User: What is the target?

Advisor: It is the protein component of ribonuclease P from Propionibacteriales. Its site combines helix, strand and loop, with nonpolar side chains among many arginines and lysines.

User: The target sequence is: MLPGPRRLKRPSDFGTTVRRGSRAATPTVVVHVGRSNLQDPPEFTRVGFVVSKKVGNAVTRNRVKRRLRHLASDLASPFVTDVVVRALPAAASEPQRLGDDLRDAWSRAFTKAASC
The starting minibinder, 72 residues long, is: SEDEEYEILLEIYYMLIAIANRIDDALENDGGGDRANRRRLYRILDIIYNLMEIFEKLLARLERRRERRRQQ

This is the structural model for those sequences.
Amino acid sequence: MLPGPRRLKRPSDFGTTVRRGSRAATPTVVVHVGRSNLQDPPEFTRVGFVVSKKVGNAVTRNRVKRRLRHLASDLASPFVTDVVVRALPAAASEPQRLGDDLRDAWSRAFTKAASC
Amino acid sequence: SEDEEYEILLEIYYMLIAIANRIDDALENDGGGDRANRRRLYRILDIIYNLMEIFEKLLARLERRRERRRQQ
């Protein structure tokens, strides 16, 4: 579980992470990882989630977001930064893939961000 | 400019996402709270998701226009 201090909350931080960060995609999720040398880094890596109406109804969206929060809490962060995780429609229809997909996209995005 | 408009709309979109996440956290943490307040928060959350859908469609259209300009 991601406690409050480790959740990305500010809209500007979401925008910066998506626009200036490194991106990796899978069929169920897209992960954006902020730069390894942020000017004003947070104390801990923060993770924000994006789930749109395309994923499903309110029940489905909540279920996907909660599962992603749980899965992300187990992932190691090689350096302190901001991370944005976007659920794609397949996150709801193929939930069995979420764990592996998130781990894969997370790892690839962090690797790209480290070389920036 | 169109690029400035896109940037502003994108910022607003992430504000909506942040609000939705905050309401979601409040509902999760207040499992035994006032039923009227919880019902009100769910109604607000539905409005926020409807707005998010509108912005997603608008941003997608603008992104396609910006992509075409870069290819020309």
How do they meet?

Advisor: The binder's first helix lies across target P11, F14 and V50 and pairs acidic residues with target R7, R19, K65, R66 and R69. Its second helix reaches target K53 and R61. All structures here are computed, so every binding effect is a prediction, not a measurement. Each mutant is built on and compared with the reference, the best design so far.

User: Does E7D with A18L help or hurt?

Advisor: It is predicted to help, and becomes the reference. In the first helix, A18 touches only target P11, while L18 also reaches K9, R10 and F14. The shorter D7 loses a salt bridge to target R19, so the added packing plausibly outweighs that loss.

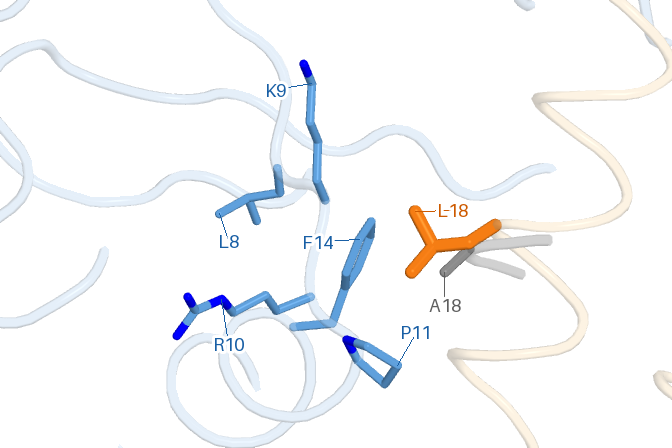
A18L beside target K9, R10, P11 and F14, with the old side chain gray, the new orange and target residues blue. Here and below, any dashes link polar atoms that lie close in one sampled model; a bond that most other predictions lack is treated as absent in the text.

User: Does the N21Y, Y49Q mutant bind less or more avidly?

Advisor: Far less avidly, by prediction. In the reference, N21 hydrogen-bonds to target K65 and the F49 backbone, while second-helix Y49 rests against target S52, K53 and R61. The mutant cannot be placed reliably, and either mutation could be responsible.

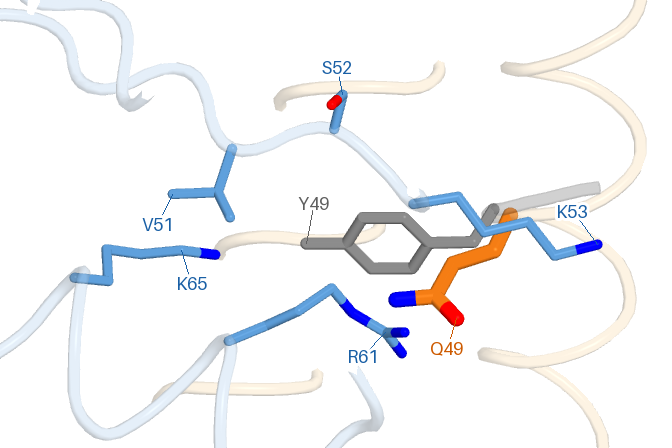
Y49Q overlaid on the reference pose, near target S52, K53 and R61.

User: What is the effect of M15Y with D25Y?

Advisor: Strongly negative in the prediction. M15 touches target P11, and D25 pairs with target R7 and R69. Removing that acid may be costly, but there is no dependable pose to show what the tyrosines do.

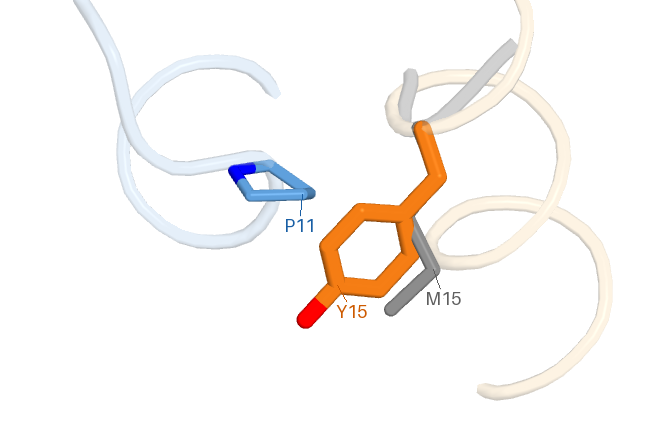
M15Y overlaid on the reference pose, near target P11.

User: Is L18I with D24Y predicted to strengthen or weaken binding?

Advisor: Predicted to weaken it. I18 keeps leucine's partners. Y24 trades a salt bridge with target K65 for a hydrogen bond to R61 and packing against N62 and K65. Binder D25 now pairs with that lysine, while binder N21 loses its hydrogen bond to it. Either this rearrangement or isoleucine's shape could explain the decline.

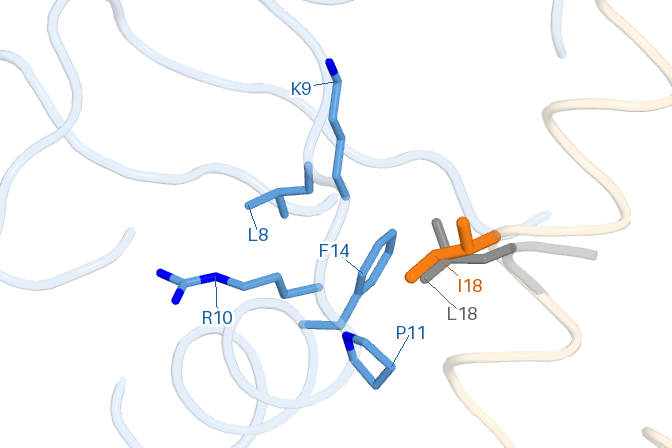
L18I beside target K9, R10, P11 and F14.

User: Does E11Y with Y14F sacrifice binding strength?

Advisor: No, predicted strength improves, and both are kept. E11 only grazes target P11, whereas Y11 lies against P11 and S12. Binder F14 retains target P11, F14 and G15 and adds V18, and binder Y6 gains target R19. Broader aromatic coverage of this target helix is the likely benefit.

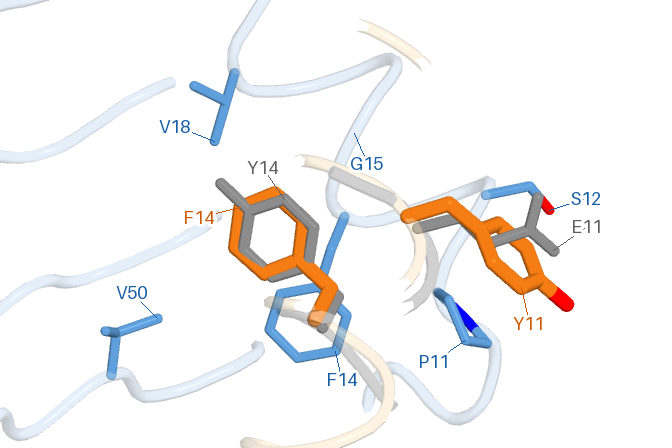
Y14F and E11Y beside target P11, S12, F14, G15 and V18.

User: Does D7Y with A20W help or hurt?

Advisor: It is predicted to hurt badly. In the current reference, D7 forms a salt bridge with target R19, and A20 brushes target K65. Lost charge pairing or tryptophan's bulk may be responsible, but the mutant's placement is uncertain.

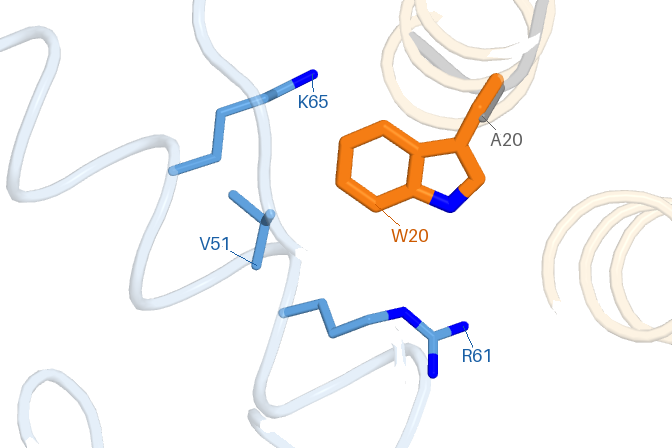
A20W near target V51, R61 and K65.

User: Does the Y13D, N50D mutant bind less or more avidly?

Advisor: It is expected to bind far less avidly. Y13 lightly touches target V50, and second-helix N50 hydrogen-bonds to target K53. No convincing pose emerges with the aspartates, suggesting that extra negative charge is not enough even on this basic target.

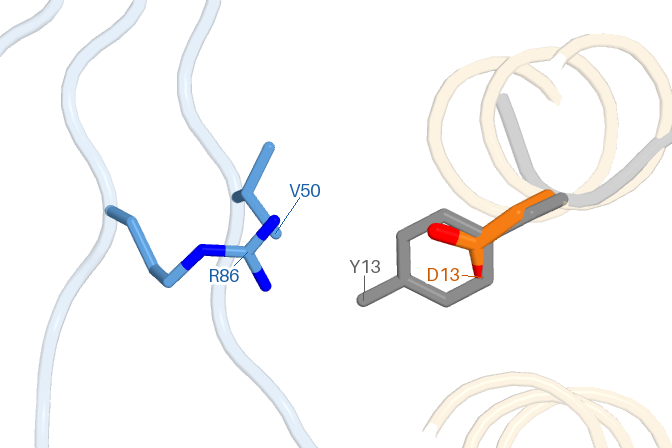
Y13D overlaid on the reference pose, near target V50 and R86.

User: What is the effect of D7W with Y13W?

Advisor: The computed effect is strongly negative. The acid that pairs with target R19 is gone, and a larger ring replaces the tyrosine near target V50. Without a reliable pose, crowding is only a guess.

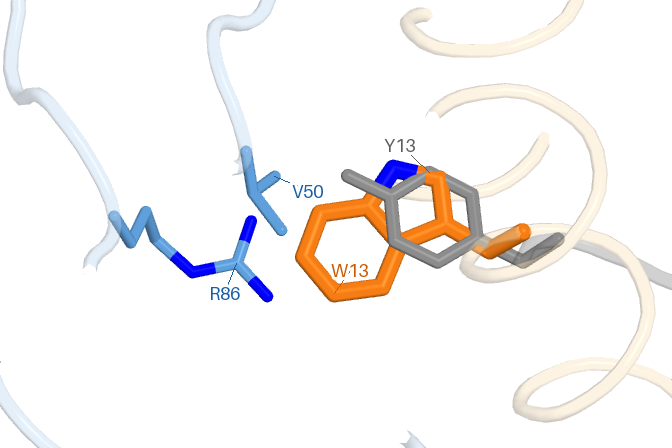
Y13W overlaid on the reference pose, near target V50 and R86.

User: Should L9A with N21K strengthen or weaken binding?

Advisor: It is predicted to weaken it greatly, leaving no trustworthy pose. L9 has no lasting target contact, though it may support the fold. Lysine replaces the hydrogen-bonding N21 with a positive charge that target R7 and K65 would probably repel.

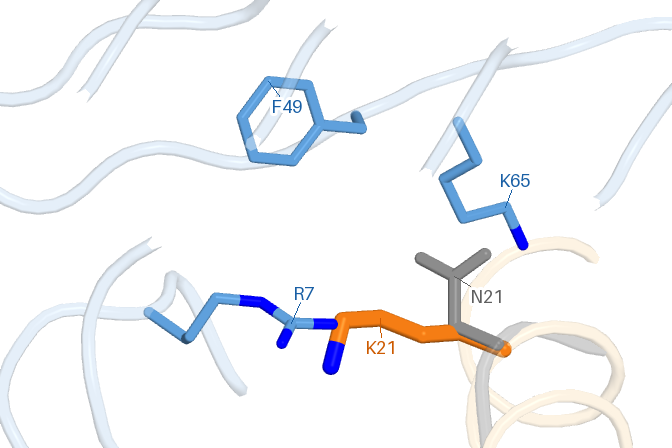
N21K overlaid on the reference pose, near target R7, F49 and K65.

User: Does Y11T with M15Y sacrifice strength?

Advisor: Yes, much predicted strength is lost. T11 hardly reaches target P11, where Y11 covers P11 and S12, and binder N21 stops packing against target K65. Y15 touches target P11 as methionine does, apparently without making up for the missing ring.

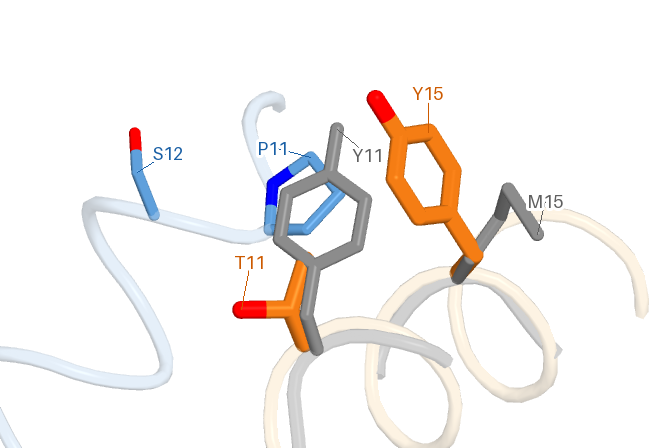
Y11T and M15Y beside target P11 and S12.

User: Does N37V with R66M help or hurt?

Advisor: Neither, by prediction, so the reference stays. Both sit in the second helix, and neither new residue steadily contacts the target. M66 removes a positive charge near target R19. Elsewhere, gains and losses may cancel: binder E28 gains a salt bridge with target R66, for instance, while binder D25 loses one with target R7.

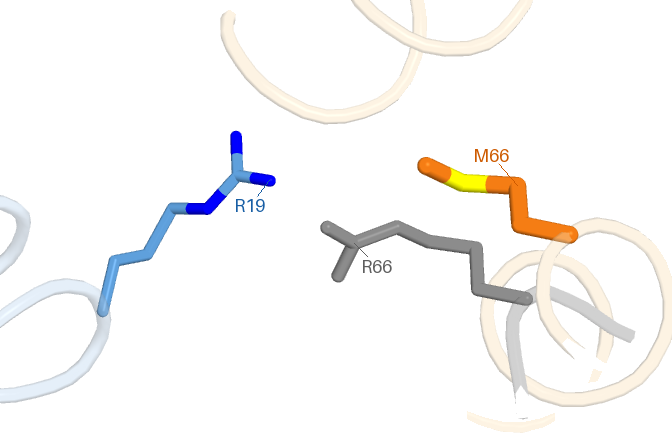
Binder R66M near target R19.

User: Does the L18E, N21D mutant bind less or more avidly?

Advisor: Far less avidly, as modelled. E18 keeps target K9 but loses R10, P11 and F14. D21 exchanges hydrogen bonds for salt bridges with target K65 and R69, while binder D25 loses its bridge to the latter. Lost leucine packing is a plausible cause, though the pair does not isolate it.

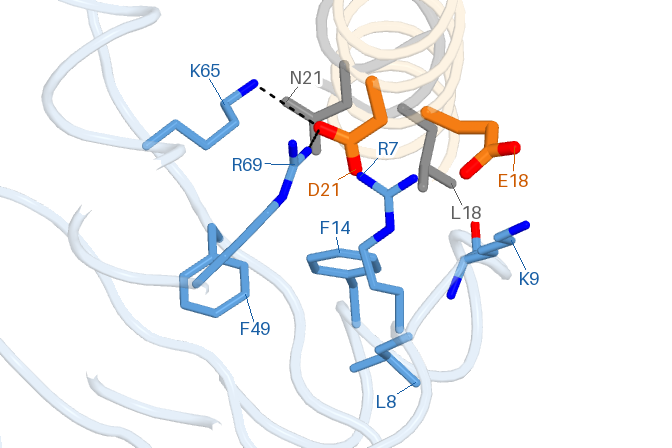
L18E and N21D near target K9, F14, K65 and R69.

User: What is the effect of L9A with F14N?

Advisor: Sharply negative, according to the prediction, with no settled pose. Binder F14 covers target P11, F14, G15 and V18, a patch that small, polar asparagine probably suits poorly. L9A may contribute too, since both mutants carrying it fare badly.

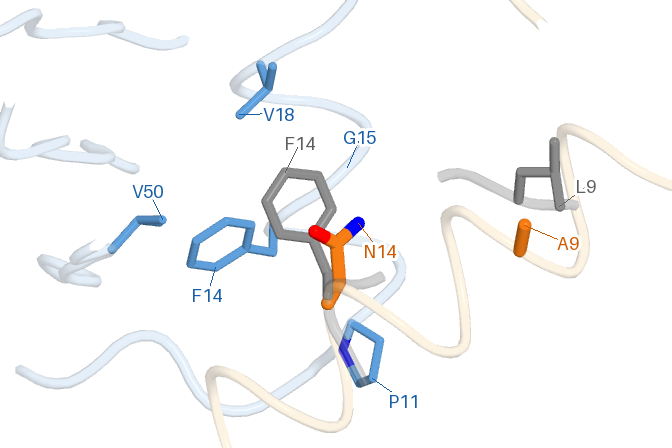
Binder F14N and L9A, with target P11, F14, G15 and V18.

User: Is M15S with I17V predicted to strengthen or weaken binding?

Advisor: Predicted to strengthen it, and both carry forward. S15 largely withdraws from target P11, while V17 keeps isoleucine's contact with target V50. Binder Y13 now packs against V50 too, and E28 pairs with target R66, although D25 loses target R69. Smaller side chains may let the helix settle better.

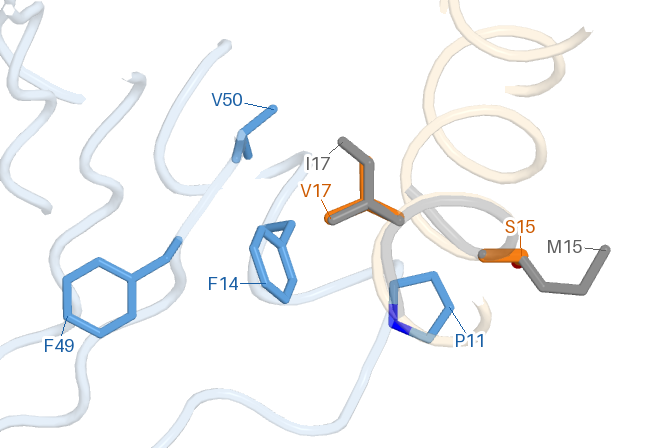
I17V and M15S beside target P11, F14 and V50.

User: Does N21D with R66M sacrifice strength?

Advisor: No, computed strength improves, giving a new reference. D21 gives up hydrogen bonds to target F49 and K65 for salt bridges with R7 and K65. M66 removes a like charge near target R19, which gains a backbone hydrogen bond with binder D3. Better charge matching at either place could account for this.

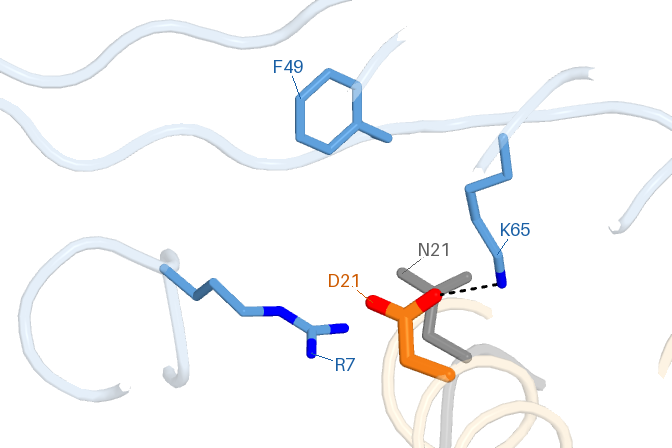
N21D beside target R7, F49 and K65.

User: Does D7N with E53D help or hurt?

Advisor: It is expected to hurt. N7 makes a hydrogen bond to target R19 in place of a salt bridge. In the second helix, D53 keeps glutamate's packing and salt bridge with target K53. That points toward the lost charge, without clearing the shorter acid.

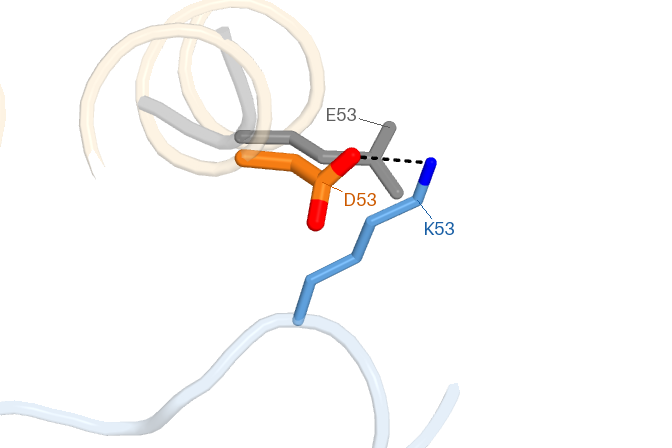
Binder E53D beside target K53.

User: Does the Y11F, D21N mutant bind less or more avidly?

Advisor: About equally avidly, by prediction, so neither mutation is kept. F11 holds target P11 but loses S12. N21 swaps the salt bridges back for hydrogen bonds to target F49 and K65, and binder F14 loses target V50. Both mutations may be tolerated, or their effects may offset.

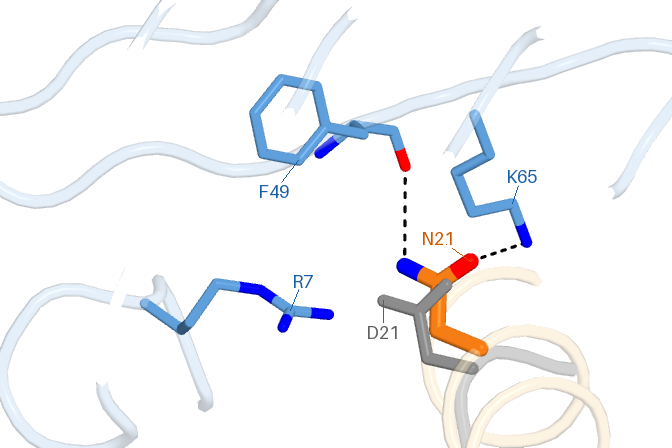
D21N beside target R7, F49 and K65.

User: Which design is best overall?

Advisor: The one carrying E7D, E11Y, Y14F, M15S, I17V, A18L, N21D and R66M. It is predicted to bind far better than the start, with a confidently modelled interface.

Its sequence is: SEDEEYDILLYIYFSLVLIADRIDDALENDGGGDRANRRRLYRILDIIYNLMEIFEKLLARLERRMERRRQQ

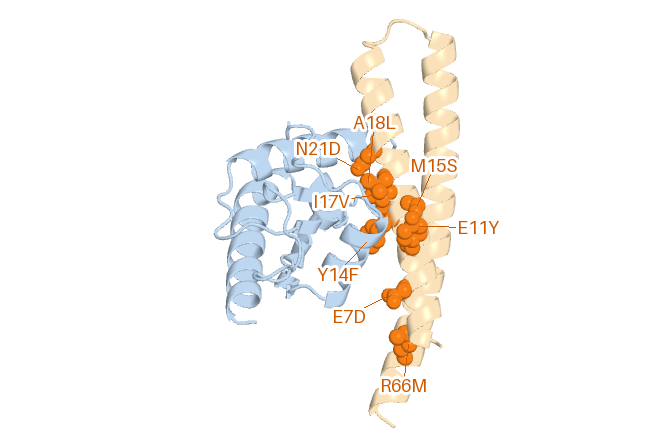
The final complex, with the target pale blue, the binder pale orange and mutated side chains as orange spheres.

User: What does this target want from a binder?

Advisor: The predictions favor a nonpolar core on the first helix: an aromatic ring at binder position 11, phenylalanine at 14 and leucine at 18, gathered around target P11 and F14. Binder Y13 and V17 cover target V50, and a small residue at 15 suits this arrangement.

Around that core, they favor acids facing specific target charges: binder 7 with target R19, 24 with K65, 25 with R7 and 28 with R69. Position 21 accepts aspartate or asparagine. On the second helix, Y49, N50 and E53 converge on target K53.

They disfavor mutants that put small or charged residues in place of the large core side chains, remove the acids at 7, 24 or 25, bring lysine to 21, or add large rings at 15, 20 or 21. Because the mutations come in pairs, each single-position preference remains an inference.